# Substitutions in a minibinder against a GNAT acetyltransferase

The surface covered by this 87-residue minibinder combines the N-terminal segment and first strand of its target with a neighbouring helix and the loop that follows it. The target is a GNAT-family acetyltransferase from Erysipelothrix.

Target sequence: MITYKQNVDLELNDVLKLYNDAGWYAYTNNPEKLMRAIKNSMITLTAWNGNQLVGLIRAVGDQETILYIQDLLILSDRQRQGIGKTLLLTLLSLYPDVRQTVLITDNNPKLIAFYKSVPMKFIEDAQGKCFVKYRKEI

Starting binder: SDEIPEGLLIAVEEGNFKINPAALLAQGITLEELNEHIKSLKTLFPGVKNVKDLSEKVFEEKDVEKVTKELKKEYKKIKKKKKKKKK

At the start, binder A11 paired its backbone with target Y4 and Q6, flanked by binder I10 and V12. Binder E6 lay against the target's N-terminus, binder N20 and A22 met the helix, and binder K52 formed a salt bridge with target D97.

All structures and binding changes described here are computational predictions, not observations. Each variant was made by substituting binder residues in the best design so far.

## Variant 1: E6→D/A22→G

Loop residue E6 rested on target M1 and I2, hydrogen bonding to the I2 backbone, while A22 in the first helix touched target L89 and T90. The variant came out far ahead in the prediction, and both substitutions were kept.

D6 preserved the loop contacts, G22 only grazed the target helix, and binder K52 gained contact with target P96. Shorter side chains may have let the binder settle more comfortably, though neither substitution was tested alone.

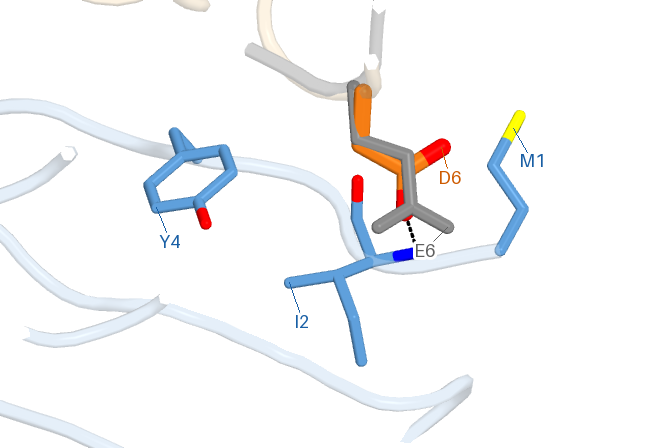
E6→D beside target M1, I2 and Y4, with the old side chain gray, the new one orange and target residues blue. Throughout, dashed lines are the polar contacts of just the one model drawn; some don't hold up in repeat predictions, and the text doesn't count them.

## Variant 2: D6→S/A11→W

D6 held the target's N-terminus, and A11 in the first strand lay against target K5. This pair came out behind in the prediction and was dropped.

W11 kept the strand pairing and reached target V8, but S6 lost the hydrogen bond, and the salt bridge to target D97 disappeared. Those losses probably outweighed the added contact.

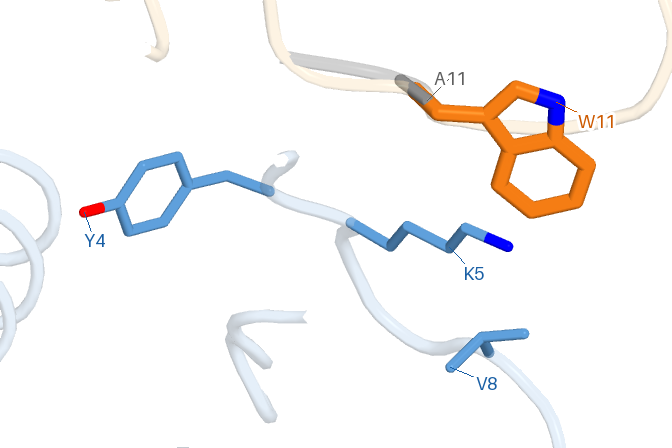
A11→W with target Y4, K5 and V8.

## Variant 3: G7→A/L9→S

Loop residue G7 brushed target I2 and Y4, and strand residue L9 lightly touched the same tyrosine. The prediction put the variant far behind.

It could not be placed reliably on the target. Glycine may permit a turn into the strand, or leucine may support the binder's fold, so light contact need not mean a dispensable residue.

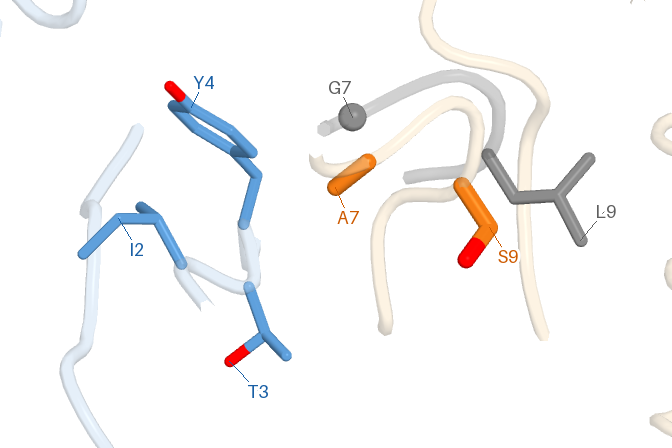
G7→A/L9→S near target I2, T3 and Y4.

## Variant 4: E32→K

E32, in the second helix, had no lasting contact with the target. Reversing its charge left the prediction about level, and the substitution was not kept. The lysine found no partner either, which likely explains the indifference.

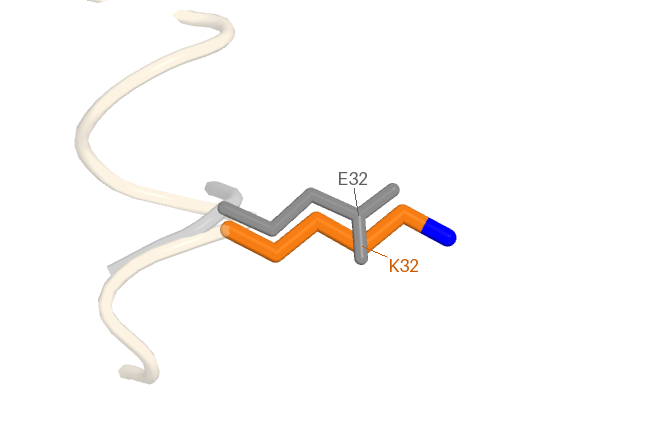
E32→K, with no target residue near enough to draw.

## Variant 5: I10→L

I10, in the first strand, lay across target Y4, K5 and Q6. Leucine came out ahead in the prediction and was carried forward.

L10 retained those contacts and added target L45 and L94. Leucine is the same size as isoleucine but branches farther from the backbone, which apparently helped it reach this hydrophobic patch between strand and helix.

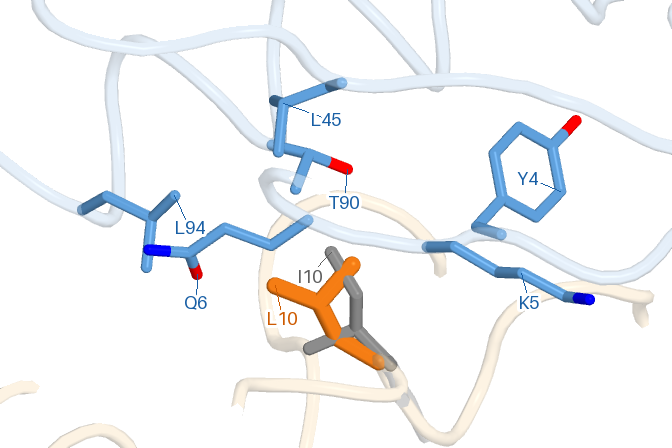
I10→L among target Y4, K5, Q6, L45, T90 and L94.

## Variant 6: D6→V/A11→M/E13→L

D6 hydrogen bonded to target I2, A11 paired with the target strand, and E13, farther along the binder strand, had no regular partner. Together the substitutions fell far behind in the prediction.

No dependable binding arrangement emerged. Replacing two charged residues with greasy ones may have been costly, but the individual effects could not be separated.

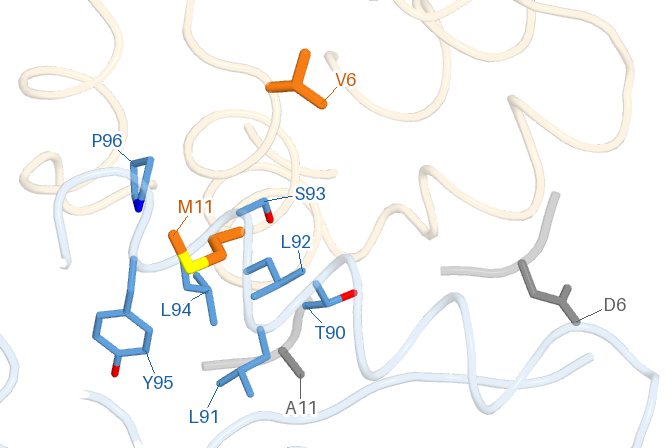
D6→V/A11→M overlaid on the earlier design's pose, with target residues T90 through P96.

## Variant 7: D6→E/E70→A

D6 sat against target M1 and I2, whereas E70 in the fifth helix made no consistent target contact. The variant came out behind in the prediction.

E6 made the same contacts as aspartate, so these did not explain the result. Taken with variant 1, it suggested that the shorter acid suited this loop.

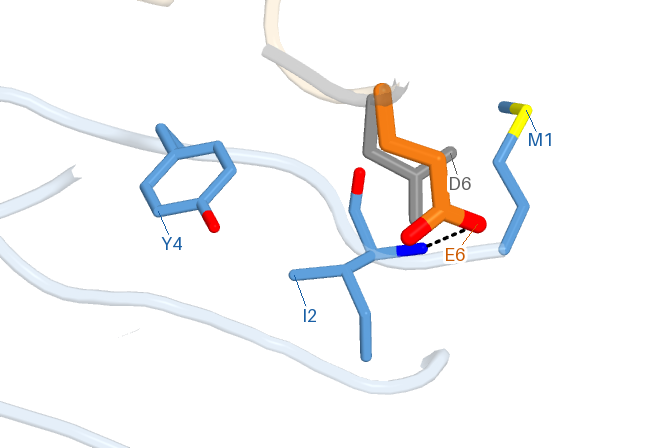
D6→E beside target M1, I2 and Y4.

## Variant 8: K52→R/E60→I

K52, in the fourth helix, formed the salt bridge with target D97, while loop residue E60 had no stable target partner. This pair came out ahead in the prediction and became the best design so far.

R52 kept the bridge and also leaned on target P96, while I60 stayed unengaged. Arginine's broad charged group plausibly fitted the target loop better, though an indirect contribution from I60 remained possible.

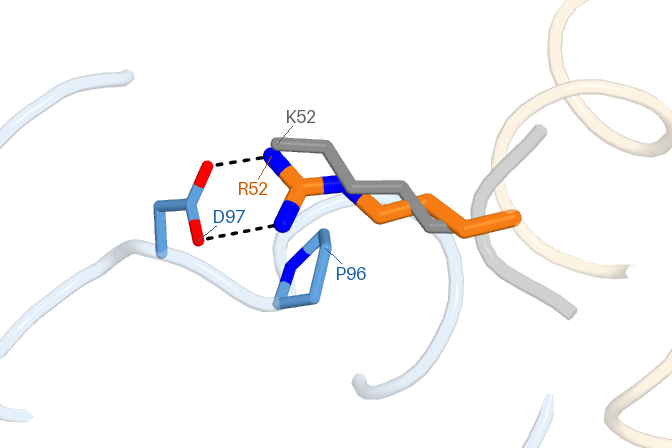
K52→R with target P96 and D97.

## Variant 9: L10→E/A11→R

L10 occupied the patch around target L45, T90 and L94, and A11 adjoined target K5. In the prediction, the variant finished far behind.

Its position on the target was uncertain. Burying a carboxylate among leucines and setting arginine beside lysine could both have hurt.

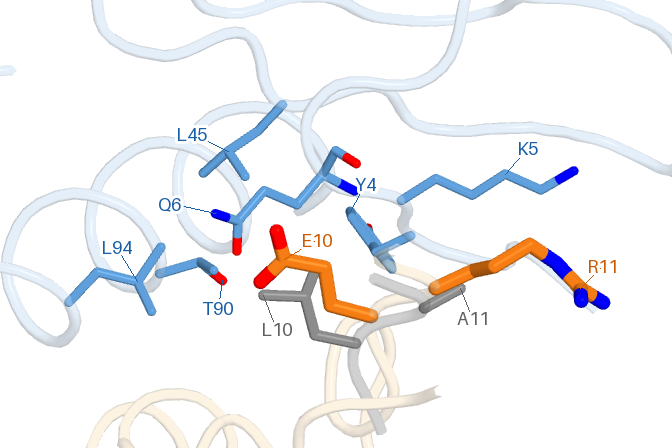
L10→E/A11→R overlaid on the earlier design's pose, with target Y4, K5, Q6, L45, T90 and L94.

## Variant 10: D6→E/L25→F

D6 contacted target M1 and I2, and L25 in the first helix just reached target L89. The combination came out far behind in the prediction.

E6 kept the loop contacts and F25 met target S93, but binder L10 lost target L45 and T90, and binder R52 slipped off target P96. The interface seemed to have shifted, with neither substitution clearly responsible.

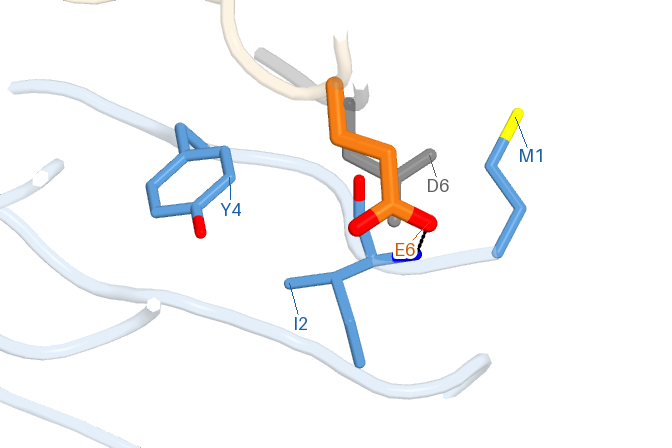
D6→E near target M1, I2 and Y4.

## Variant 11: K18→R/L25→I

K18, in the second strand, no longer held its initial hydrogen bond to target Q6, and L25 skimmed target L89. The prediction placed this variant far behind.

R18 brushed target Q6 and L94, and I25 rested on target L89. These contacts did not account for the drop, although isoleucine's weaker preference for helices may have contributed.

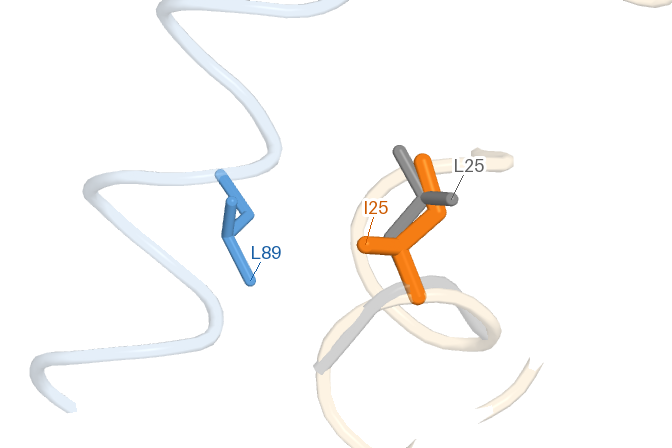
L25→I beside target L89.

## Variant 12: D6→N/A23→L

D6 bonded to the backbone of target I2, while A23 in the first helix lightly met target T86 and T90. The pair landed far behind in the prediction.

The model gave no trustworthy placement. Leucine may have crowded the target helix, or the loop may have needed aspartate's charge.

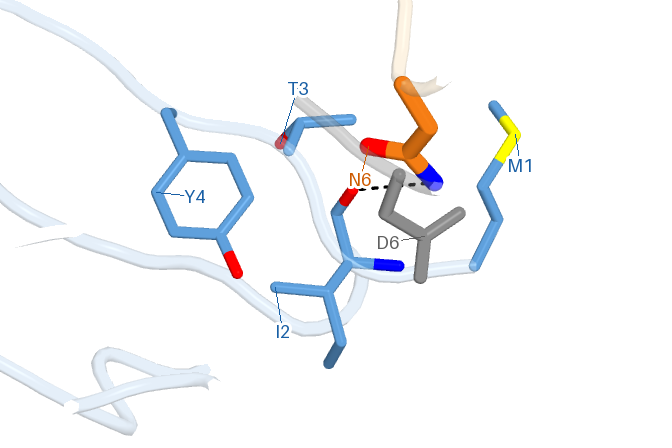
D6→N with target M1, I2, T3 and Y4.

## Variant 13: A11→R

A11 made backbone hydrogen bonds with target Y4 and Q6 and touched target K5. Arginine alone came out far behind in the prediction.

The backbone bonds survived, but R11 brought a positive charge close to target K5, and binder L10 lost contact with target T90. Repulsion was the likely cause, and it may also have contributed in variant 9.

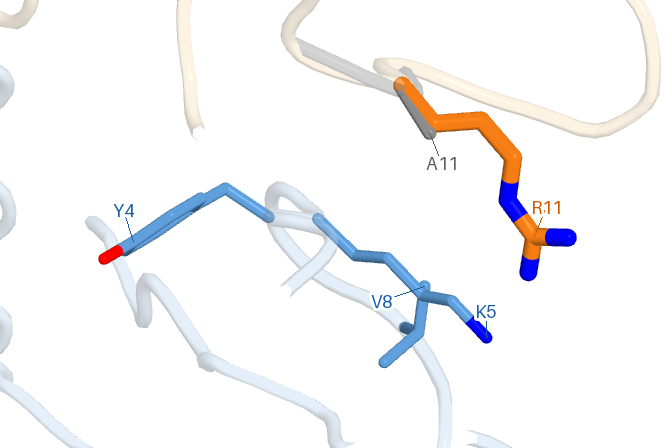
A11→R with target Y4, K5 and V8.

## Variant 14: G22→A/R52→K

G22 grazed the target helix, and R52 engaged target P96 and D97. Restoring both starting residues put the design behind in the prediction.

A22 regained target L89 and T90, but K52 made no lasting contact, and binder L10 lost target L45, T90 and L94. The extra methyl group may have held the binder off that patch, or the lost salt bridge may have loosened it.

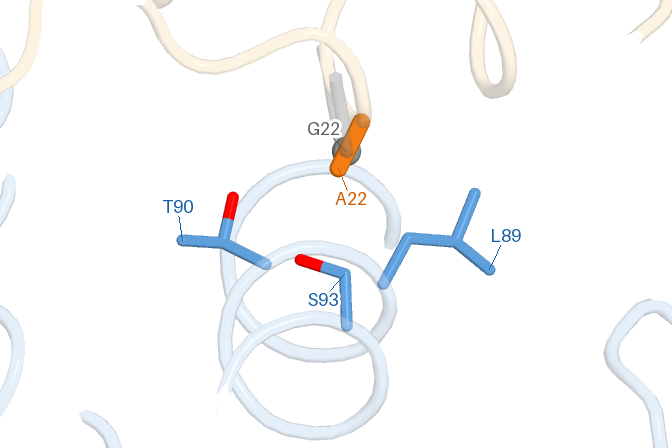
G22→A facing target L89, T90 and S93.

## Variant 15: K18→E/N20→Q

K18 lacked a regular target partner, while loop residue N20 hydrogen bonded to target T90. This variant came out far behind in the prediction.

It had no well-defined bound position. Glutamine might have been too long to preserve the hydrogen bond, though the charge reversal could equally have mattered.

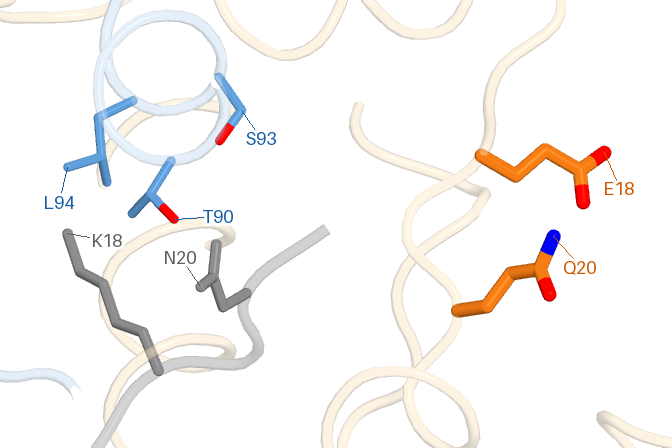
K18→E/N20→Q overlaid on the earlier design's pose, with target T90, S93 and L94.

## Variant 16: L25→Y/E70→A

L25 made only glancing contact with target L89, and E70 had no persistent target contact. The prediction put the pair ahead, and both substitutions were retained.

Y25 lay against target L89 and S93, A70 remained unengaged, and binder R52 lost its contact with target P96. The ring probably covered the helix more fully, though its effect was not isolated.

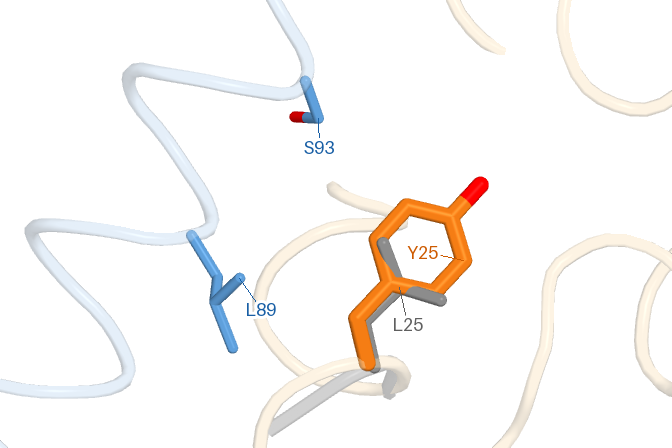
L25→Y against target L89 and S93.

## Variant 17: A11→E/T43→K/V48→A

A11 sat beside target K5, while T43 in the third helix and V48 in a loop had no steady target partners. The variant came out ahead in the prediction, and all three substitutions were carried forward.

E11 kept alanine's contacts, and the other two gained none. A negative charge near target K5 may have helped, mirroring variant 13, but no salt bridge appeared and the other substitutions could have contributed.

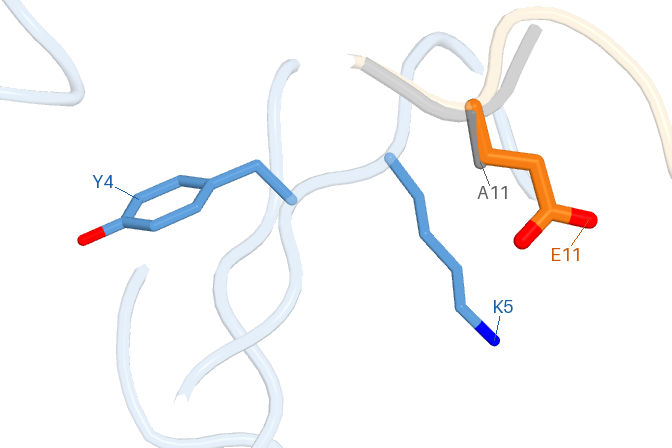
A11→E beside target Y4 and K5.

## Variant 18: Y25→F

Y25 covered target L89 and S93. Without its hydroxyl group, the design came out about even in the prediction, so tyrosine stayed.

F25 made the same contacts, suggesting that the ring was sufficient. Phenylalanine alone was therefore an unlikely explanation for variant 10, although the surrounding sequence differed.

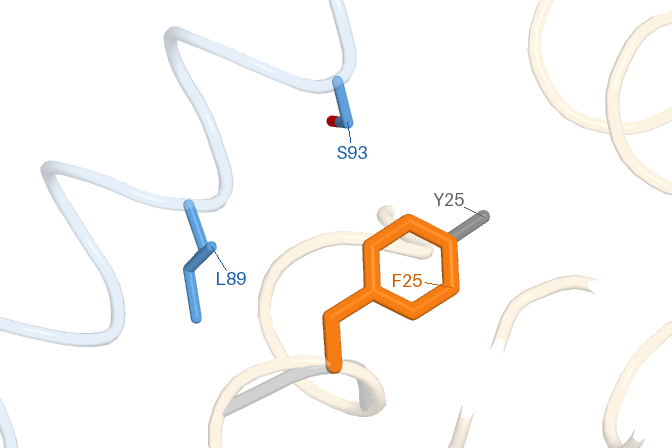
Y25→F against target L89 and S93.

## Variant 19: L10→Y/E11→H/Y25→I

L10 filled the patch at target L45 and L94, E11 adjoined target K5, and Y25 lay on target L89 and S93. Replacing all three left the variant far behind in the prediction.

No reliable complex resulted. Tyrosine may have been too bulky at position 10, while the other substitutions removed an acid and an aromatic ring.

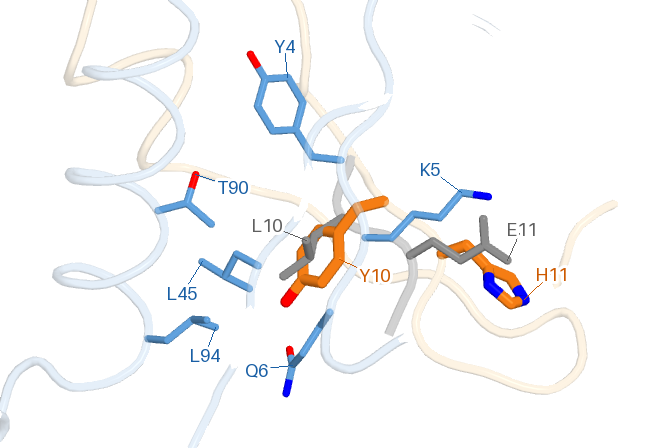
L10→Y/E11→H overlaid on the earlier design's pose, with target Y4, K5, Q6, L45, T90 and L94.

## The final design

Variant 17 was the best overall, far ahead of the start in the prediction and with a confidently modelled interface. It carried E6→D/I10→L/A11→E/A22→G/L25→Y/T43→K/V48→A/K52→R/E60→I/E70→A.

Final binder: SDEIPDGLLLEVEEGNFKINPGALYAQGITLEELNEHIKSLKKLFPGAKNVRDLSEKVFIEKDVEKVTKALKKEYKKIKKKKKKKKK

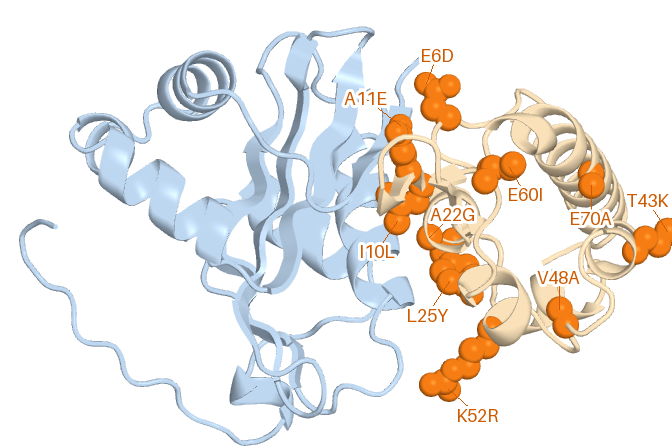
The final complex, with the target pale blue, the binder pale orange and side chains that differ from the start as orange spheres.

## What this target wants from a binder

The predictions favored a binder strand paired with target Y4 and Q6, with leucine at position 10 reaching target L45 and L94. That leucine was the only gain traced to a single substitution. Beside it, binder E11 suited the neighbourhood of target K5, and binder V12 rested on target Q6.

Along the target helix, the favored design had N20 hydrogen bonding to target T90, glycine at 22, an aromatic ring at 25 over target L89 and S93, and A26 against target K85. Binder D6 held the target's N-terminus, and binder R52 bridged to target D97. Most of these preferences were inferred from combined substitutions.

The clearest thing to avoid was a positive charge at binder position 11. The predictions also disfavored combinations that put a charged or bulky residue at 10, replaced D6 or N20, altered G7 and L9, enlarged A23, or placed isoleucine at 25.